# An antibody Fv against a four-helix bundle protein from Gemmatimonadota

The surface this antibody covers is a mostly helical face of a four-helix bundle protein from Gemmatimonadota. It brings a stretch near the N-terminus together with a much later one, and it mixes leucine and valine with charged and polar side chains.

Target sequence: MGDFRKLVAWQEAKRLAVLSRDAISTLPRDEAFALGAQWRRAAYSVSLNIAEGATQSSPRQFRRYLEIAKGSLDELQGVLELAEALGYVSGTRLSELRLARTHCARLVTGLTRRIAALSGNASPRNASSGNR

Starting Fv: VH: QVQLQESGPGLVKPSQTLSLTCSFSGFSLSTSVYVVGWIRQPSGKGLEWLAHIYSDDSKYYNPSLKSRLTISKDTSKNQVSLKITSVTAADTAVYFCAHNSEGPLEFEYWGQGTLVTVSS VL: DIQMTQSTSSLSASVGDRVTITCRASQSIDDQLNWYQQKPGKAVKLLIYYADELQSGVPSRFSGSGSGTDYTLTISSLQQEDFATYFCQQDKELPLTFGQGTKLEIK

A model of the two together, with the target as the first chain:
């Protein structure tokens, strides 16, 4: 099995989790169990699911975890839009969070396409004849 | 117009510490989002990634050199630095710094490189 | 580590030619492949990222293609200013790794 620590996708997801924790710590106290809780769950889910998926022996199981990570990344896009609208994050902090989320989303999408190719249900790009 | 310029000692004796500095113009390390990397090329050999640092101060090192490398930034001087300890002749190379403001690890802007020779 | 191989170290061509430069990874890199141009005495330029995305300000005669382990950079009609060395680089895994370069020379 490959070491998930080598994956740039996991490194970016870890960076996104740290950026998120720092931003969450600046939220008003009453958000701890509201926006803060939803944000923390989604941000940690990305890195943890990439890591857990990478330890699986089955491409189908890895893909399942990557799809969970992708869903959490989509949720984070909504979280960041809401946090901006509520005035909780702005400027460089928001820009770094958006780029880290976008980097993760690109990388997870790439991994998901490769895993689909290995399972034999691949797009034409990787599977000209099927089970490669 | 983002421009990068490497600065280094030219000549370093074996076992000493090599210190390199990348200076930026047209771009602010204090107000921008970025990644800055160091890449080297020994004479007649390929390019080797050494380290990179993000605007949030996250740092990553090539495992083959990790214990010898330190990357840092000084936003007040608009500079990124790399130190390599315990140098040998194998560290003789042209050293490049490189920068990206938008993407993952695709480097948009590079300096012209600075030659460092390790010799007694 | 993922090794990047550019099998052709030097290539001769004339202005107006279509030129193709290849890059092979030792394992699949999921389109996480960048192309660079370097001229003597000039800073390196990013041309293509994510295998086929053209960097802003780069002429449309440059294009990237490929998937999995095999990638290509194409220059559709070679110009005088395109004589340079071209490198590929993967960013799927750390350590980041580069091809050794393909030098494009005037014929």
């Amino acid at each position: 099995m490959g070491d998930f620590r080598k994956l740039v996708a996991w490194q970016e997801a870890k960076r996104l989790a740290v950026l998120s924790r720092d931003a969450i710590s600046t939220l008003p106290r009453d958000e701890a169990f509201a926006l803060g809780a939803q944000w923390r769950r989604a941000a940690y889910s990305v890195s943890l699911n990439i890591a857990e998926g990478a330890t699986q022996s089955s491409p189908r199981q890895f893909r399942r975890y990557l799809e969970i990570a992708k869903g959490s990344l989509d949720e984070l896009q909504g979280v960041l839009e809401l946090a901006e609208a509520l005035g909780y994050v702005s400027g460089t902090r928001l820009s770094e969070l958006r780029l880290a989320r976008t980097h993760c989303a690109r990388l997870v999408t790439g991994l998901t396409r490769r895993i689909a190719a290995l399972s034999g249900n691949a797009s034409p790009r990787n599977a000209s004849s099927g089970n490669r | 117009q983002v421009q990068l310029q490497e600065s280094g000692p030219g000549l370093v004796k074996p076992s000493q510490t090599l210190s390199l500095t990348c200076s930026f113009s047209g771009f602010s390390l204090s107000t921008s989002v970025y990644v800055v990397g160091w890449i080297r090329q020994p004479s007649g050999k390929g390019l080797e990634w050494l380290a990179h640092i993000y605007s949030d101060d996250s740092k990553y090192y090539n495992p083959s050199l990790k214990s010898r490398l330190t990357i840092s930034k000084d936003t007040s001087k608009n500079q990124v630095s790399l130190k390599i300890t315990s140098v040998t002749a194998a560290d003789t190379a042209v050293y490049f710094c490189a920068h990206n403001s938008e993407g993952p690890l695709e480097f948009e802007y590079w300096g012209q490189g600075t030659l460092v020779t390790v010799s007694s | 580590d993922i090794q990047m191989t550019q099998s052709t170290s030097s290539l001769s061509a004339s202005v107006g030619d279509r030129v193709t430069i290849t890059c092979r990874a030792s394992q699949s890199i999921d389109d996480q492949l960048n192309w660079y141009q370097q001229k003597p005495g000039k800073a390196v330029k990013l041309l293509i990222y994510y295998a086929d995305e053209l960097q802003s300000g780069v002429p449309s005669r440059f294009s990237g293609s490929g998937s999995g382990t095999d990638y290509t950079l194409t220059i559709s009609s070679l110009q005088q200013e395109d004589f340079a060395t071209y490198f590929c680089q993967q960013d799927k895994e750390l350590p980041l790794t580069f091809g050794q370069g393909t030098k494009l020379e005037i014929k």

All structures and outcomes described here are computed predictions, and none comes from an experiment. Residues are numbered sequentially along each chain, without an antibody numbering scheme. Each variant is made from and compared with the working design, meaning the best one so far.

## Light-chain D31->E

The predicted effect of light-chain D31->E is neutral. In CDR-L1, the aspartate forms salt bridges with target R113 and R125, while the longer glutamate keeps only the one to R113. The R125 pairing therefore seems dispensable. The working design keeps aspartate.

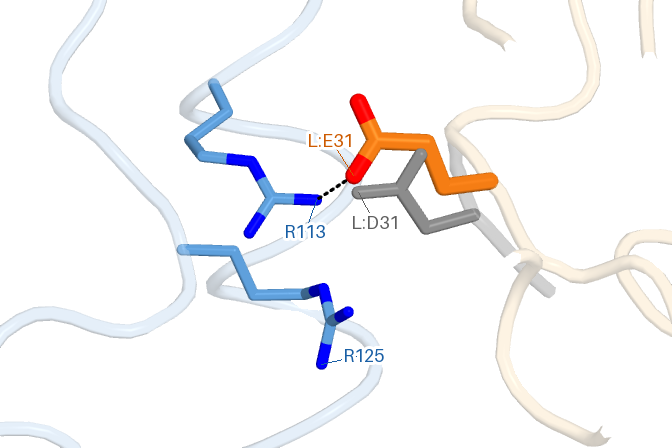
Light-chain D31->E beside target R113 and R125, with the old side chain gray, the new one orange and target residues blue. Each close-up shows one of several predicted models, with close polar atoms joined by dashes; the text goes by what most predictions agree on, which may be fewer bonds.

## Light-chain K92->F

Light-chain K92->F, in CDR-L3, also comes out neutral. The lysine makes a backbone hydrogen bond with target V8 but puts a positive charge near target R114. Phenylalanine keeps the bond, removes the charge and rests against target L7 and L111. Elsewhere, heavy-chain T31 gains a backbone hydrogen bond to target T92, and light-chain D52 a salt bridge to target R125. These favorable-looking contacts do not explain the flat result, and the change is set aside.

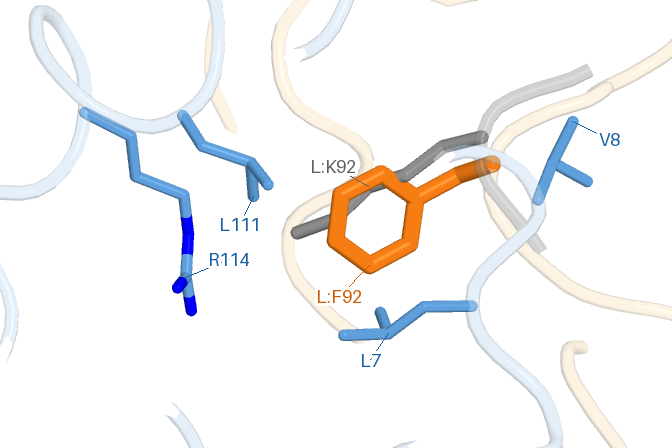
Light-chain K92->F among target L7, V8, L111 and R114.

## Heavy-chain D56->T and Y60->W

Together, heavy-chain D56->T and Y60->W have a strongly negative predicted effect. In the working design's CDR-H2, the aspartate pairs with target R15 and touches L19, while the tyrosine lies against target Q11. The variant cannot be placed reliably, so its contacts are unknown. Either the lost charge or the bulkier ring could be responsible, and neither change is kept.

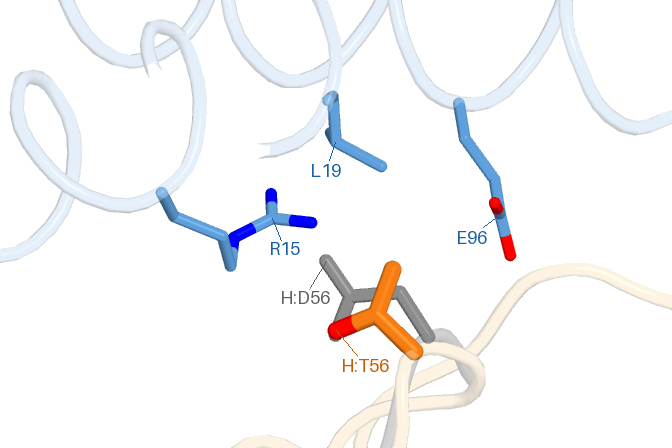
Heavy-chain D56->T with target R15, L19 and E96, the variant overlaid on the earlier design's pose.

## Light-chain D91->E

Light-chain D91->E makes no appreciable predicted difference. This CDR-L3 aspartate only grazes target V8, and glutamate merely brushes V8 and L107. The extra reach apparently finds no useful partner for an acid among these nonpolar residues. Aspartate stays.

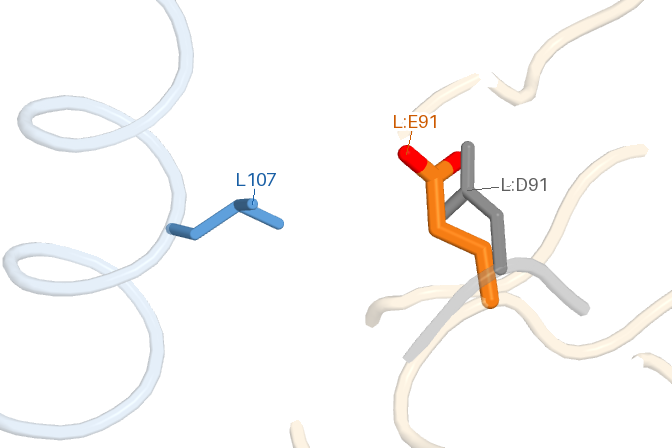
Light-chain D91->E near target L107.

## Heavy-chain S55->N and light-chain D30->R

The predicted effect of heavy-chain S55->N with light-chain D30->R is sharply negative. The CDR-H2 serine hydrogen-bonds to target E96, and the CDR-L1 aspartate sits against target G110 while forming a salt bridge with R114. No dependable binding geometry emerges for the variant. Arginine facing target R114 plausibly turns attraction into repulsion, although the larger asparagine may also fit poorly. Both changes are dropped.

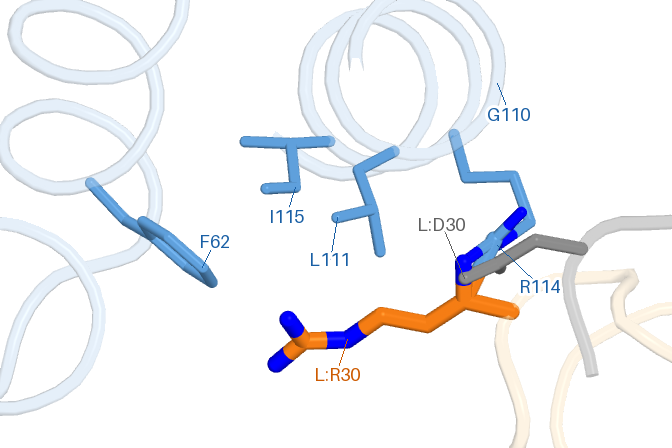
Light-chain D30->R with target G110, L111, R114 and I115.

## Heavy-chain S58->L and P104->S

Combining heavy-chain S58->L and P104->S gives a large negative predicted effect. Beforehand, the CDR-H2 serine touches target R15, and the CDR-H3 proline lies against target H103 and R106. The variant's position on the target is uncertain. Leucine might crowd R15, or losing proline might loosen the loop, but the pair cannot separate these explanations. The working design stands.

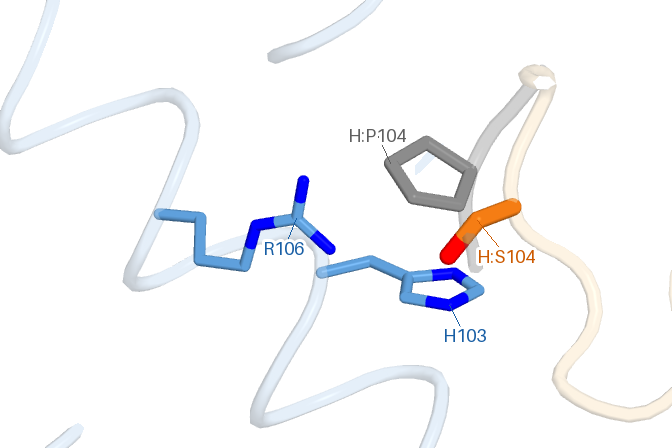
Heavy-chain P104->S beside target H103 and R106, the variant superimposed on the earlier design's pose.

## Heavy-chain Y54->G and light-chain L94->V

For heavy-chain Y54->G with light-chain L94->V, the prediction is strongly negative. The CDR-H2 tyrosine hydrogen-bonds to target E12 and leans on R15. The CDR-L3 leucine contacts target V8 and Q11, and its backbone bonds to that of target K6. The variant yields no trustworthy complex. Glycine removes a whole side chain and valine shortens one, so lost packing at either site is a reasonable suspect. Neither is adopted.

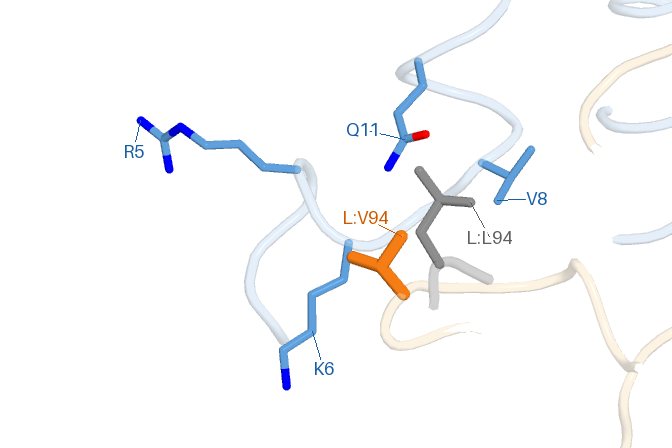
Light-chain L94->V with target R5, K6, V8 and Q11.

## Heavy-chain S55->K and light-chain E93->W

Heavy-chain S55->K plus light-chain E93->W is predicted to have a markedly negative effect. The serine bonds to target E96, and the CDR-L3 glutamate runs alongside target K6 and L7. The modelled variant is too uncertain to show what replaces these contacts. Both variants that enlarge heavy-chain S55 fare badly, which suggests limited room, but each carries a second change that could be the cause. The starting Fv remains the working design.

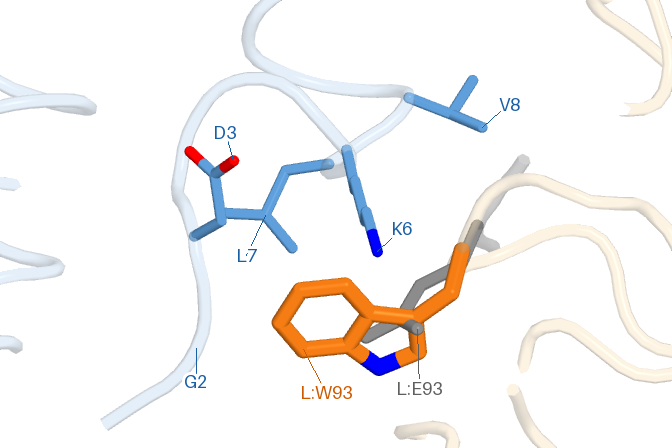
Light-chain E93->W near target D3, K6, L7 and V8.

## Heavy-chain E108->Q and light-chain K92->Y

With heavy-chain E108->Q and light-chain K92->Y, the predicted effect is positive. Heavy-chain position 108, in CDR-H3, has no persistent target contact in either form. The tyrosine keeps the backbone bond to target V8, covers L7 and L111, and hydrogen-bonds to R114, where lysine presents a like charge. Heavy-chain T31 gains a backbone hydrogen bond to target T92, and light-chain D30 bonds to the backbone of target L111.

Phenylalanine offers similar packing and charge relief without a benefit, so the tyrosine hydroxyl may matter. A contribution from the glutamine cannot be excluded. Both changes enter the working design.

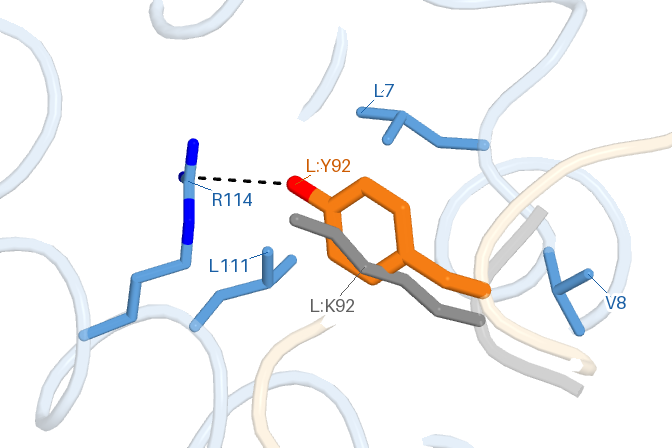
Light-chain K92->Y among target L7, V8, L111 and R114.

## Heavy-chain P104->H

On its own, heavy-chain P104->H has a positive predicted effect. In the working design, the proline now touches target H103 and L107. Histidine stays against H103 and adds a hydrogen bond to target R106, something proline's side chain cannot do. Heavy-chain D56 also gains a backbone hydrogen bond to target E96, and heavy-chain E102 settles against target L99. The gain probably comes from a ring that can both pack and hydrogen-bond, perhaps helped by better seating of the loops. Histidine is carried forward.

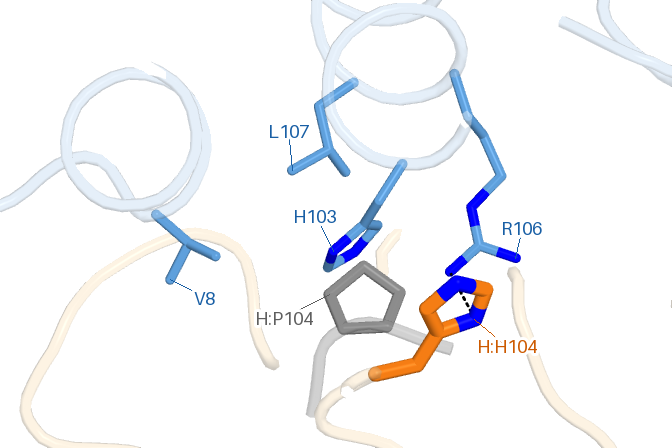
Heavy-chain P104->H with target V8, H103, R106 and L107.

## Heavy-chain Q108->E and light-chain Y50->K

The reversion heavy-chain Q108->E, paired with light-chain Y50->K, brings a positive predicted effect. Heavy-chain position 108 still makes no lasting contact. In CDR-L2, lysine lies against target R106 just as tyrosine does, and elsewhere light-chain S28 gains contact with target R114. The contacts offer no clear explanation, especially with lysine next to an arginine, and neither change can take sole credit. Both are kept.

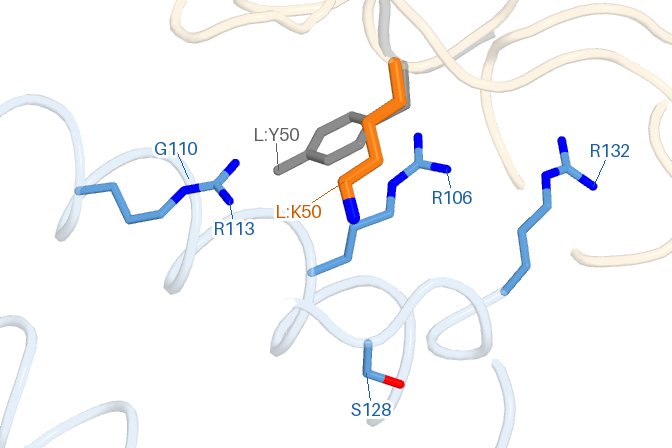
Light-chain Y50->K near target R106, G110 and R113.

## Heavy-chain S32->N

The prediction for heavy-chain S32->N is essentially unchanged. This CDR-H1 serine only skims target T92, and asparagine holds no stable contact, as might be expected at the interface rim. Serine is retained.

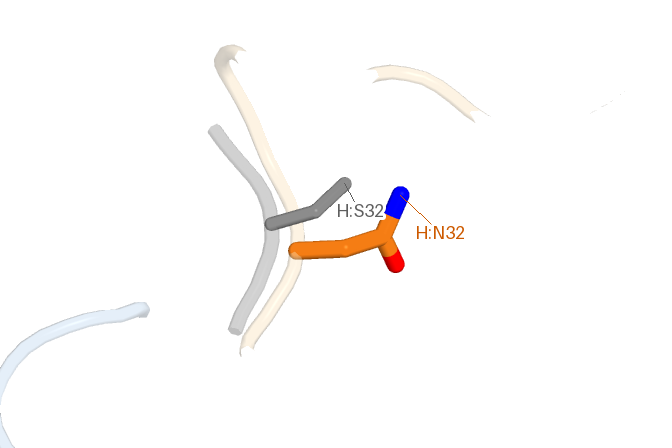
Heavy-chain S32->N, with no target residue close enough to draw.

## Heavy-chain E106->D and light-chain D30->L

Pairing heavy-chain E106->D with light-chain D30->L has a negative predicted effect. The shortened CDR-H3 acid keeps its salt bridge to target R106. The leucine contacts target L111 and I115 but gives up aspartate's contact with G110 and its salt bridge to R114.

The Fv also shifts. Light-chain D31 takes up the pairing with target R114, and heavy-chain G103 gains a backbone bond to target H103. Meanwhile heavy-chain T31 loses target T92 and light-chain S28 loses target R114. Removing the light-chain acid seems the likelier cause, though it is not tested alone. Neither change is retained.

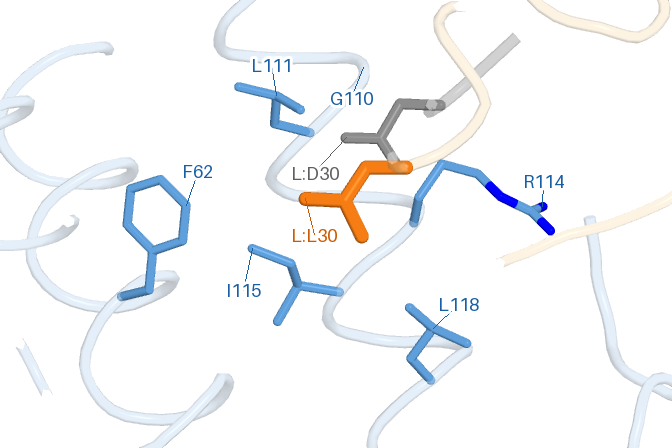
Light-chain D30->L with target G110, L111, R114 and I115.

## Light-chain Y49->M and D91->Y

Light-chain Y49->M and D91->Y are neutral in their combined predicted effect. Framework position 49 hardly reaches target R106 with either side chain. At position 91, tyrosine presses against target L107, whereas aspartate only brushes V8 and R106. However, light-chain Q32 loses its own contact with L107.

Around target R106, a salt bridge from light-chain E53 and a hydrogen bond from light-chain K50 to the backbone appear, while the heavy-chain H104 bond disappears. Heavy-chain G103 gains a backbone bond to target H103, and light-chain S28 leaves target R114. Gains and losses appear to cancel, and the working design stays as it is.

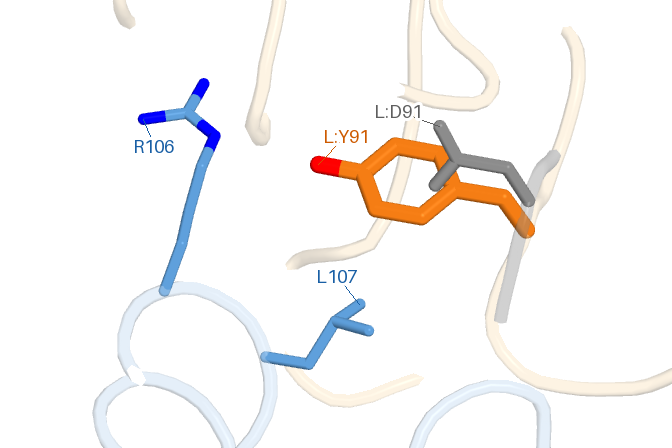
Light-chain D91->Y beside target R106 and L107.

## The design with heavy-chain P104->H and light-chain Y50->K and K92->Y

The best design overall carries heavy-chain P104->H and light-chain Y50->K and K92->Y. Its predicted improvement over the starting Fv is large, and its interface is modelled with confidence.

Final Fv: VH: QVQLQESGPGLVKPSQTLSLTCSFSGFSLSTSVYVVGWIRQPSGKGLEWLAHIYSDDSKYYNPSLKSRLTISKDTSKNQVSLKITSVTAADTAVYFCAHNSEGHLEFEYWGQGTLVTVSS VL: DIQMTQSTSSLSASVGDRVTITCRASQSIDDQLNWYQQKPGKAVKLLIYKADELQSGVPSRFSGSGSGTDYTLTISSLQQEDFATYFCQQDYELPLTFGQGTKLEIK

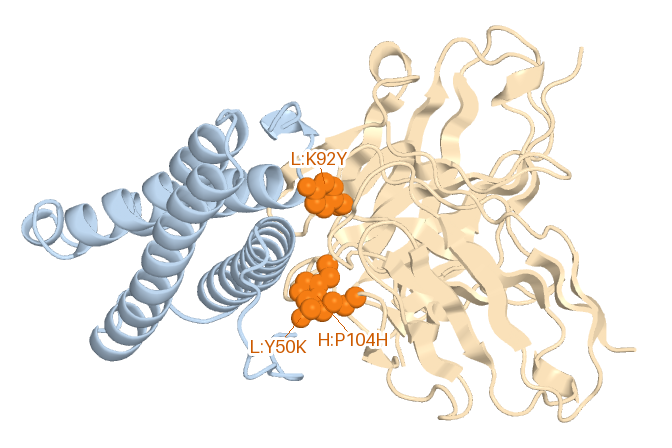
The whole final complex, with the target pale blue, the binder pale orange and side chains that differ from the start as orange spheres.

## What this target wants from a binder

The predictions favor rings that combine packing with polar chemistry. Histidine at heavy-chain 104, against target H103 and R106, is the only improvement shown in isolation. Tyrosine at light-chain 92 covers target L7 and L111, although its hydrogen bond to R114 is absent from the final model. Lysine at light-chain 50 belongs to the favored combination for reasons that remain unclear.

The favored interface also sets acids against arginines: heavy-chain D56 with target R15, heavy-chain E106 with target R106, and light-chain D30 with target R114. Heavy-chain Y54 and S55 offer hydroxyls to target E12 and E96. Nonpolar packing comes from heavy-chain V33 near target L99, and from heavy-chain L105 and light-chain L94 on target V8. The backbone of CDR-L3 bonds to target K6 and V8.

The predictions disfavor variants that remove the acid at light-chain 30 or heavy-chain 56, enlarge heavy-chain S55 or S58, or trim heavy-chain Y54 and light-chain L94. Each of these warnings rests on paired changes. Simply lengthening an acid or adding aromatic contact brings no predicted gain in the variants that test it.